Tuning a minibinder against centromere protein S

The target was centromere protein S from Anthozoa, a histone-fold protein. Its binding site spread across several helices and their connecting loops, mixing nonpolar surfaces with polar and charged groups.

Target sequence: MASDEEQDSEYETLAYQQRIKAALHYTVGRICEQIEIENGMQYSRQFIAALTETTYRQCESFAVDLELFAKHAKRTTINRDDVQLLARKSPALAKHIKSLSDEIAATNEAEKANKKTKRAKTKTKEQEENESNNETA

Starting 65-residue minibinder: FDIDLDGLSREELVEFIINNDPGDVFVRILLRSSPDIAREDRGSGEMSREELVRRLEEIVRREFV

All structures here were computed, so every effect on binding is a prediction rather than a measurement. Each variant carried replacements in the binder and was compared with its parent, the best design up to that point.

The first variant combined Ser9Gly, at a loop position with no steady partner, and Ala38Gly, whose original methyl group rested against target Tyr43 and Phe47. It scored level with the parent and was set aside. Gly38 formed a backbone hydrogen bond with target Ser44, perhaps offsetting the lost packing.

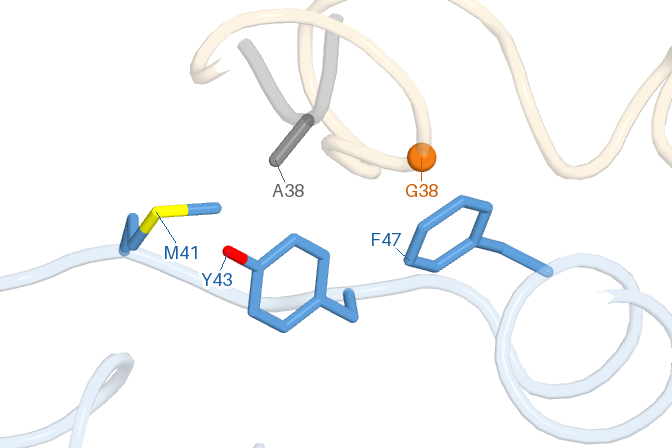
Ala38Gly near target Tyr43 and Phe47, with the old side chain gray, the new orange and target residues blue. Here and below, any dashes link polar atoms that lie close in one sampled model; the discussion ignores those that don't recur across predictions.

Pro35Gln and Arg42Ile changed first-helix residues that touched target Met41 and Gln42, respectively. The pair was predicted to stabilize the complex and was kept. Both contacts persisted, and Ile42 also reached target Ser44. Its compact side chain may have fitted better, though either replacement could have been responsible.

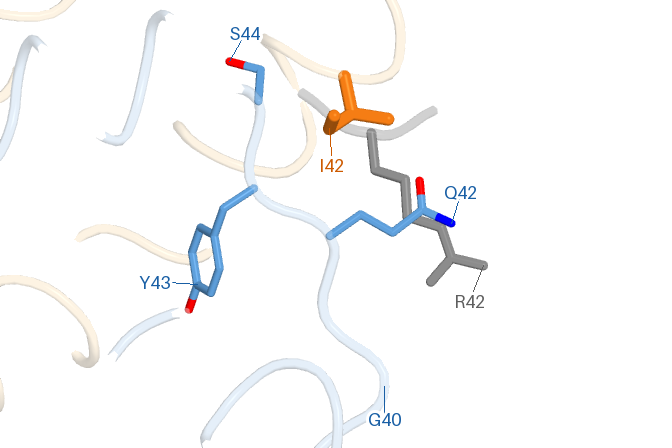
Arg42Ile beside target Gln42, Tyr43 and Ser44.

Asp4Ala removed a loop charge that only grazed target Thr76 and Thr77. Predicted binding hardly moved, and the parent stayed. Alanine was equally peripheral, suggesting that the carboxylate contributed little.

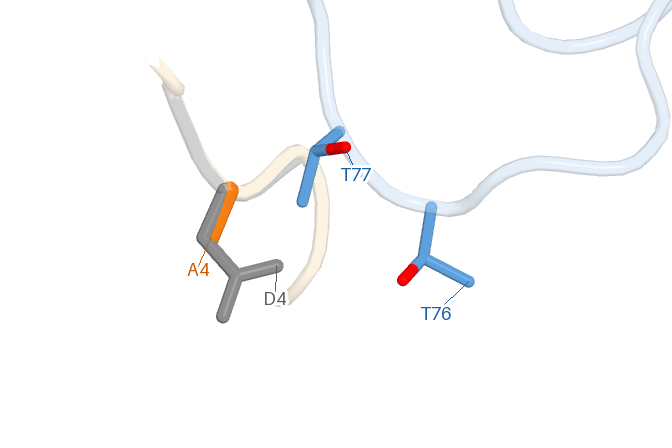
Asp4Ala beside target Thr76 and Thr77.

Val65Gln altered the binder's last residue, which brushed target Lys89. This variant scored above the parent and replaced it. Gln65 only skimmed target Gln58 and Lys89, so its contacts explained little; a polar amide may simply have suited the chain end.

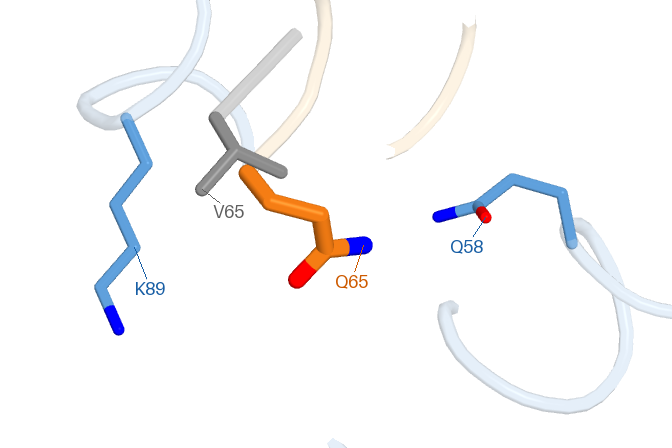
Val65Gln with target Gln58 and Lys89.

Next came Asp6Tyr, where aspartate touched target Thr76, and Ala38Met, against target Tyr43 and Phe47. Together they were expected to hurt and were dropped. Tyr6 scarcely reached the threonine, while Met38 traded target Phe47 for Met41. Nearby binder residues lost contacts, possibly through crowding by the longer methionine, although its effect was not isolated.

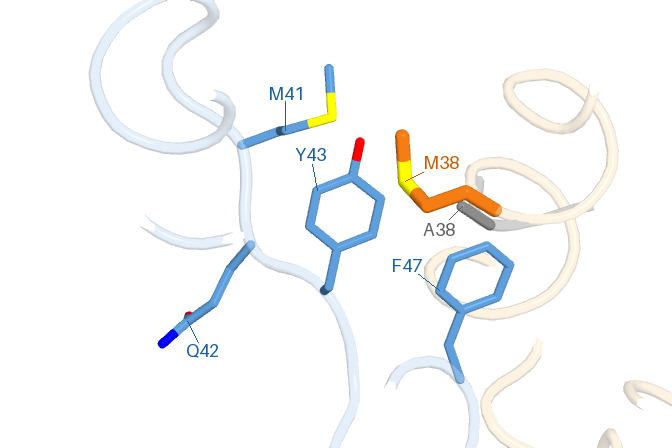
Ala38Met among target Met41, Tyr43 and Phe47.

Asp24Glu lengthened an acidic side chain at the edge of target Ile31. The result was a tie, leaving the parent in place. Glu24 found no steady partner, so the extra reach apparently offered nothing.

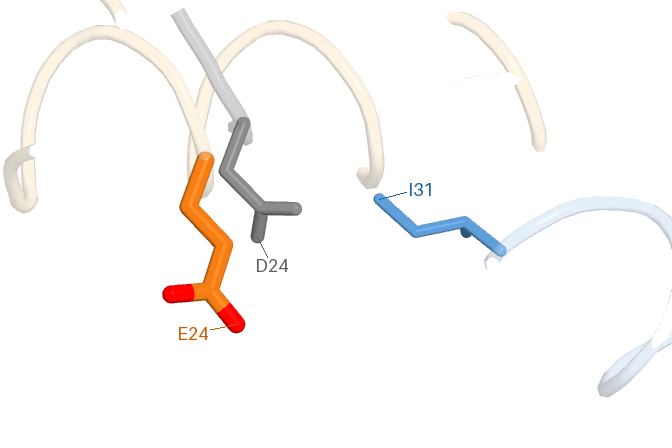
Asp24Glu near target Ile31.

Asp21Leu and Val25Glu changed two residues touching target Leu100; the valine also met target Leu93 and His96. The combination was expected to help and became the parent. Leu21 now lay against target Val83, while Glu25 retained the histidine contact. Exchanging a charge for leucine in nonpolar surroundings was a plausible benefit, but neither replacement was tested alone.

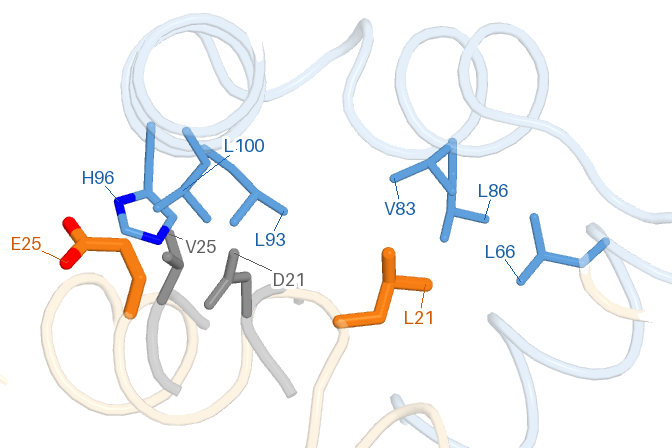
Asp21Leu and Val25Glu with target Val83, Leu93, His96 and Leu100.

Glu12Trp replaced a residue lying against target Tyr16, and Asp41His one hydrogen-bonded to target Ser44. The variant scored below the parent and was discarded. His41 preserved the bond, but Trp12 made only glancing contact, and binder Ile42 lost its hold on target Gln42 and Ser44. Poorer packing at either location could have explained the decline.

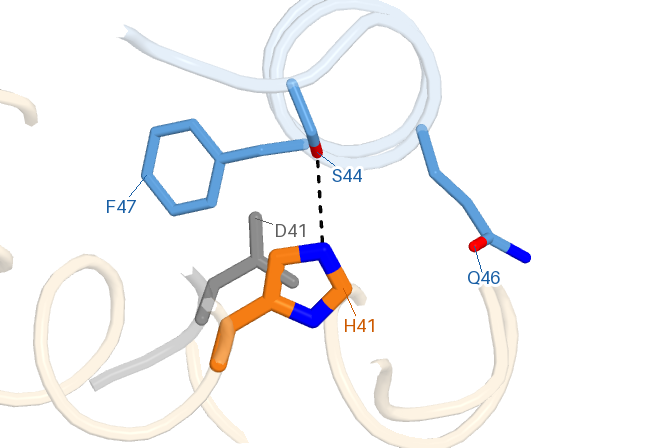
Asp41His beside target Ser44, Gln46 and Phe47.

Glu11Asp shortened a residue touching target Thr13, Tyr16 and Gln17, while Val53Ile enlarged one on target Ala50. No clear change in binding was predicted, and neither was kept. Asp11 lost the threonine but still hydrogen-bonded to the glutamine, and Ile53 added target Glu53, apparently a minor exchange.

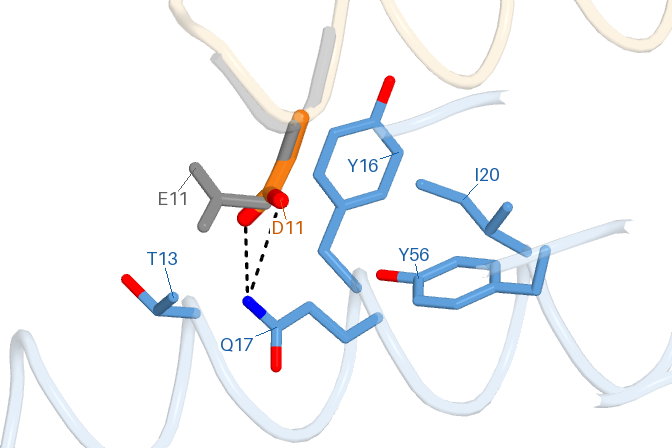
Glu11Asp with target Thr13, Tyr16 and Gln17.

Arg10Ala was paired with Leu56Thr. The arginine had touched target Val64 and formed a salt bridge with target Glu67; the leucine had nestled among target Phe47, Ala50, Leu51 and Thr54. These replacements were predicted to destabilize the complex and were rejected. Ala10 had no steady contact, and Thr56 retained only target Thr54, now with a hydrogen bond. That bond probably could not repay the lost packing and charge pairing.

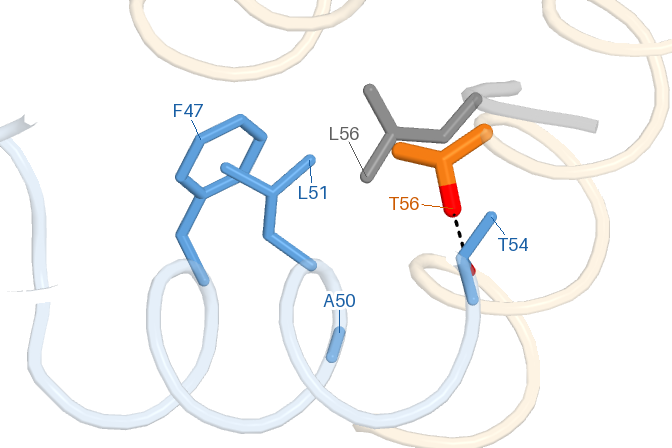
Leu56Thr among target Phe47, Ala50, Leu51 and Thr54.

Ile3Pro changed a residue whose backbone hydrogen-bonded to target Ile78, and Ile29Glu one resting on target Ala92 and Leu93. The variant roughly matched the parent, which was retained. Glu29 kept only the alanine contact. Proline, which cannot donate a backbone hydrogen bond, met target Asn79 and Arg80, while binder Leu5 switched its backbone bond from target Thr76 to Ile78. The loop seemed to compensate by shifting.

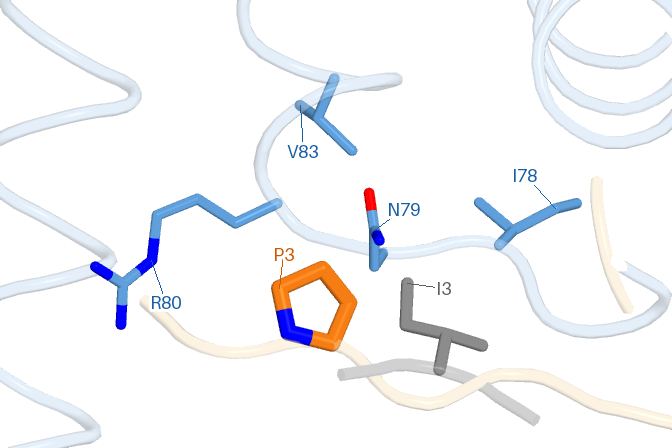
Ile3Pro near target Ile78, Asn79 and Arg80, with the old binder overlaid on the new pose.

Another variant joined Asp2Asn, Ile3Val and Val53Ile. The original residues respectively skimmed target Thr77 through Asn79, bonded to target Ile78 and touched target Ala50. Predicted stability was essentially unchanged, so the parent remained. Asn2 stayed marginal, Ile53 again reached target Glu53, and Val3 lost packing but kept the backbone bond, which may have mattered more.

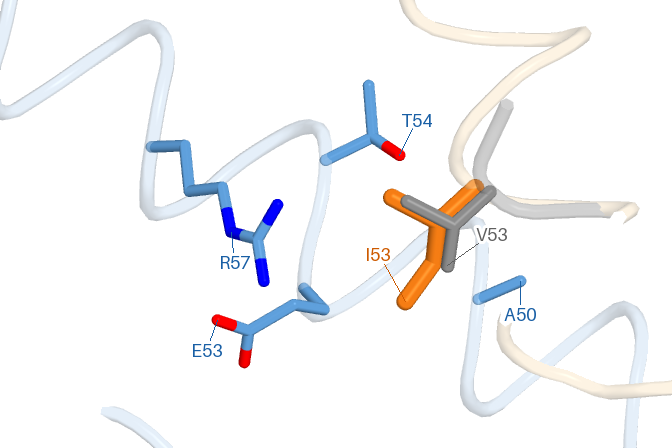
Val53Ile beside target Ala50 and Glu53.

Glu11Asp returned alongside Pro22Ala and Phe26Val. The glutamate had contacted target Thr13, Tyr16 and Gln17, the proline target Leu93, and the phenylalanine target Thr55, Gln58 and Phe62. This variant scored far above the parent, and all three were carried forward. Asp11 behaved as before, Ala22 and Val26 both met target Phe62, and binder Leu21 gained a backbone hydrogen bond to target His96. Removing a helix-straining proline and a bulky ring may have let the helix settle better. The earlier tie involving Glu11Asp pointed toward these two replacements without proving their role.

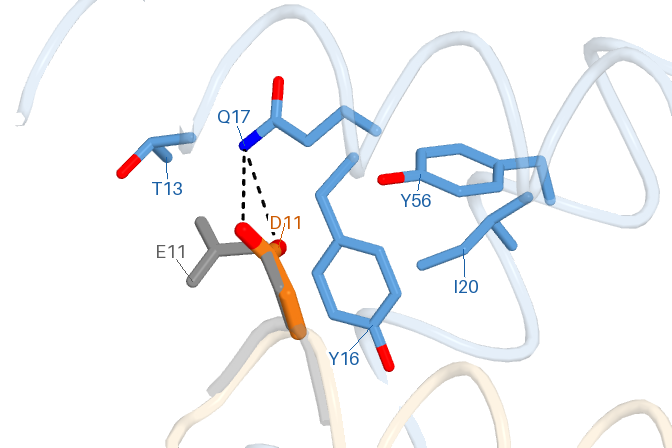
Glu11Asp near target Thr13, Tyr16, Gln17 and Ile20.

Ile17Ala trimmed a side chain contacting target Cys59, Phe62, Ala63 and Leu66, while Leu21Phe enlarged one against target Val83 and Ile97. The pair was expected to hurt and was not adopted. Phe21 additionally reached target Leu66 and Leu86 but lost its backbone bond, and Ala17 held no steady contact. The larger ring seemingly could not make up for these losses.

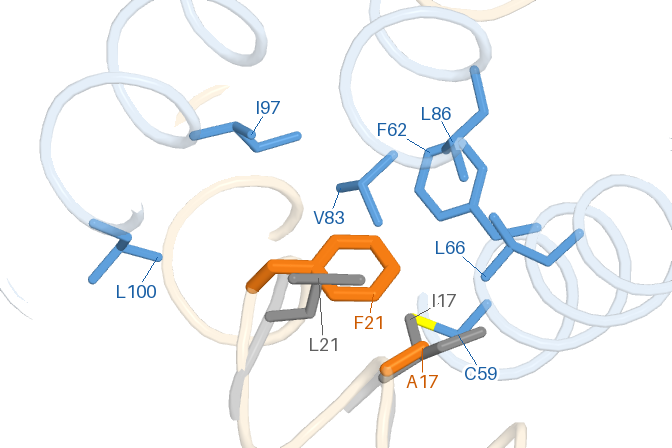
Ile17Ala and Leu21Phe among target Cys59, Phe62, Leu66, Val83 and Ile97.

Glu12Leu altered the contact with target Tyr16, and Leu52Ile those with target Gln46 and Phe47. Scoring on a par with the parent, the variant was left behind. Both positions retained their partners and Ile52 added target Ala50, suggesting some tolerance for medium-sized nonpolar side chains.

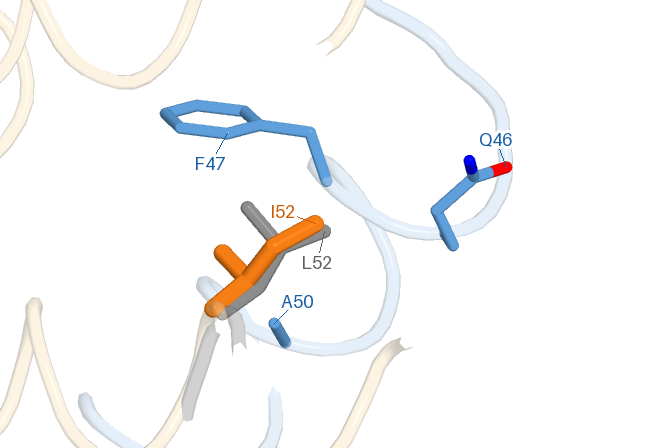
Leu52Ile with target Gln46, Phe47 and Ala50.

Asp2Glu extended a residue grazing target Ile78 and Asn79, while Arg10Gln replaced the salt-bridge partner of target Glu67. The predicted effect was neutral, and the parent stood. Glu2 settled against the asparagine, whereas Gln10 made only faint contacts. Unless Glu2 compensated, the bridge was dispensable, which made Leu56Thr the likelier cause of the earlier setback with Arg10Ala.

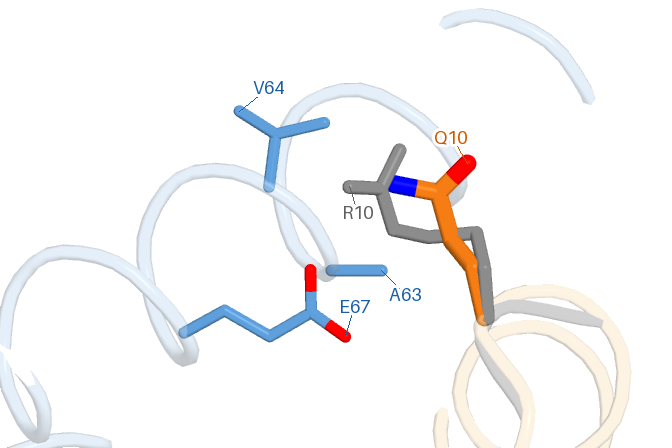
Arg10Gln near target Ala63, Val64 and Glu67.

The best design carried Glu11Asp, Asp21Leu, Pro22Ala, Val25Glu, Phe26Val, Pro35Gln, Arg42Ile and Val65Gln. It scored far above the start, with a confidently predicted interface.

Final sequence: FDIDLDGLSRDELVEFIINNLAGDEVVRILLRSSQDIAREDIGSGEMSREELVRRLEEIVRREFQ

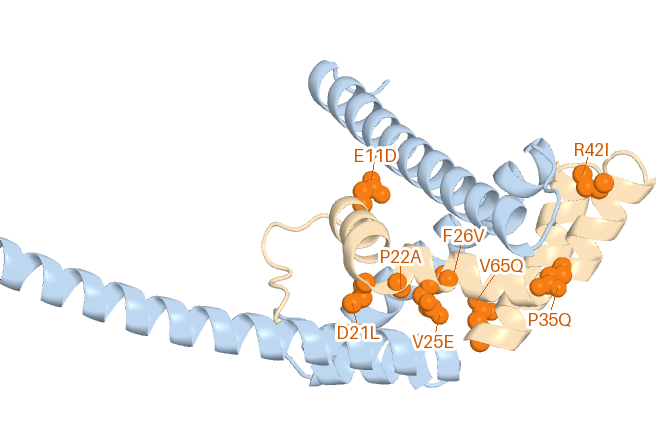
The final complex, with the target pale blue, the binder pale orange and changed side chains as orange spheres.

Overall, the predictions favored a well-fitted aliphatic face on the binder's first helix: Ile17 against target Cys59 and Phe62, Leu21 against target Val83 and Ile97, and compact Ala22 and Val26 beside target Phe62. Binder Leu31 and the second helix's Leu56 covered target Phe47 and Leu51. Around this core, binder Ile3 and Leu5 made backbone bonds to target Ile78 and Thr76, while polar Asp11, Asp41 and Gln65 hydrogen-bonded to target Gln17, Ser44 and Gln58. The predictions disfavored variants that shrank the nonpolar side chains at binder positions 17 or 56, or introduced bulk through Asp6Tyr with Ala38Met or Glu12Trp with Asp41His, though each of those warnings came from paired replacements.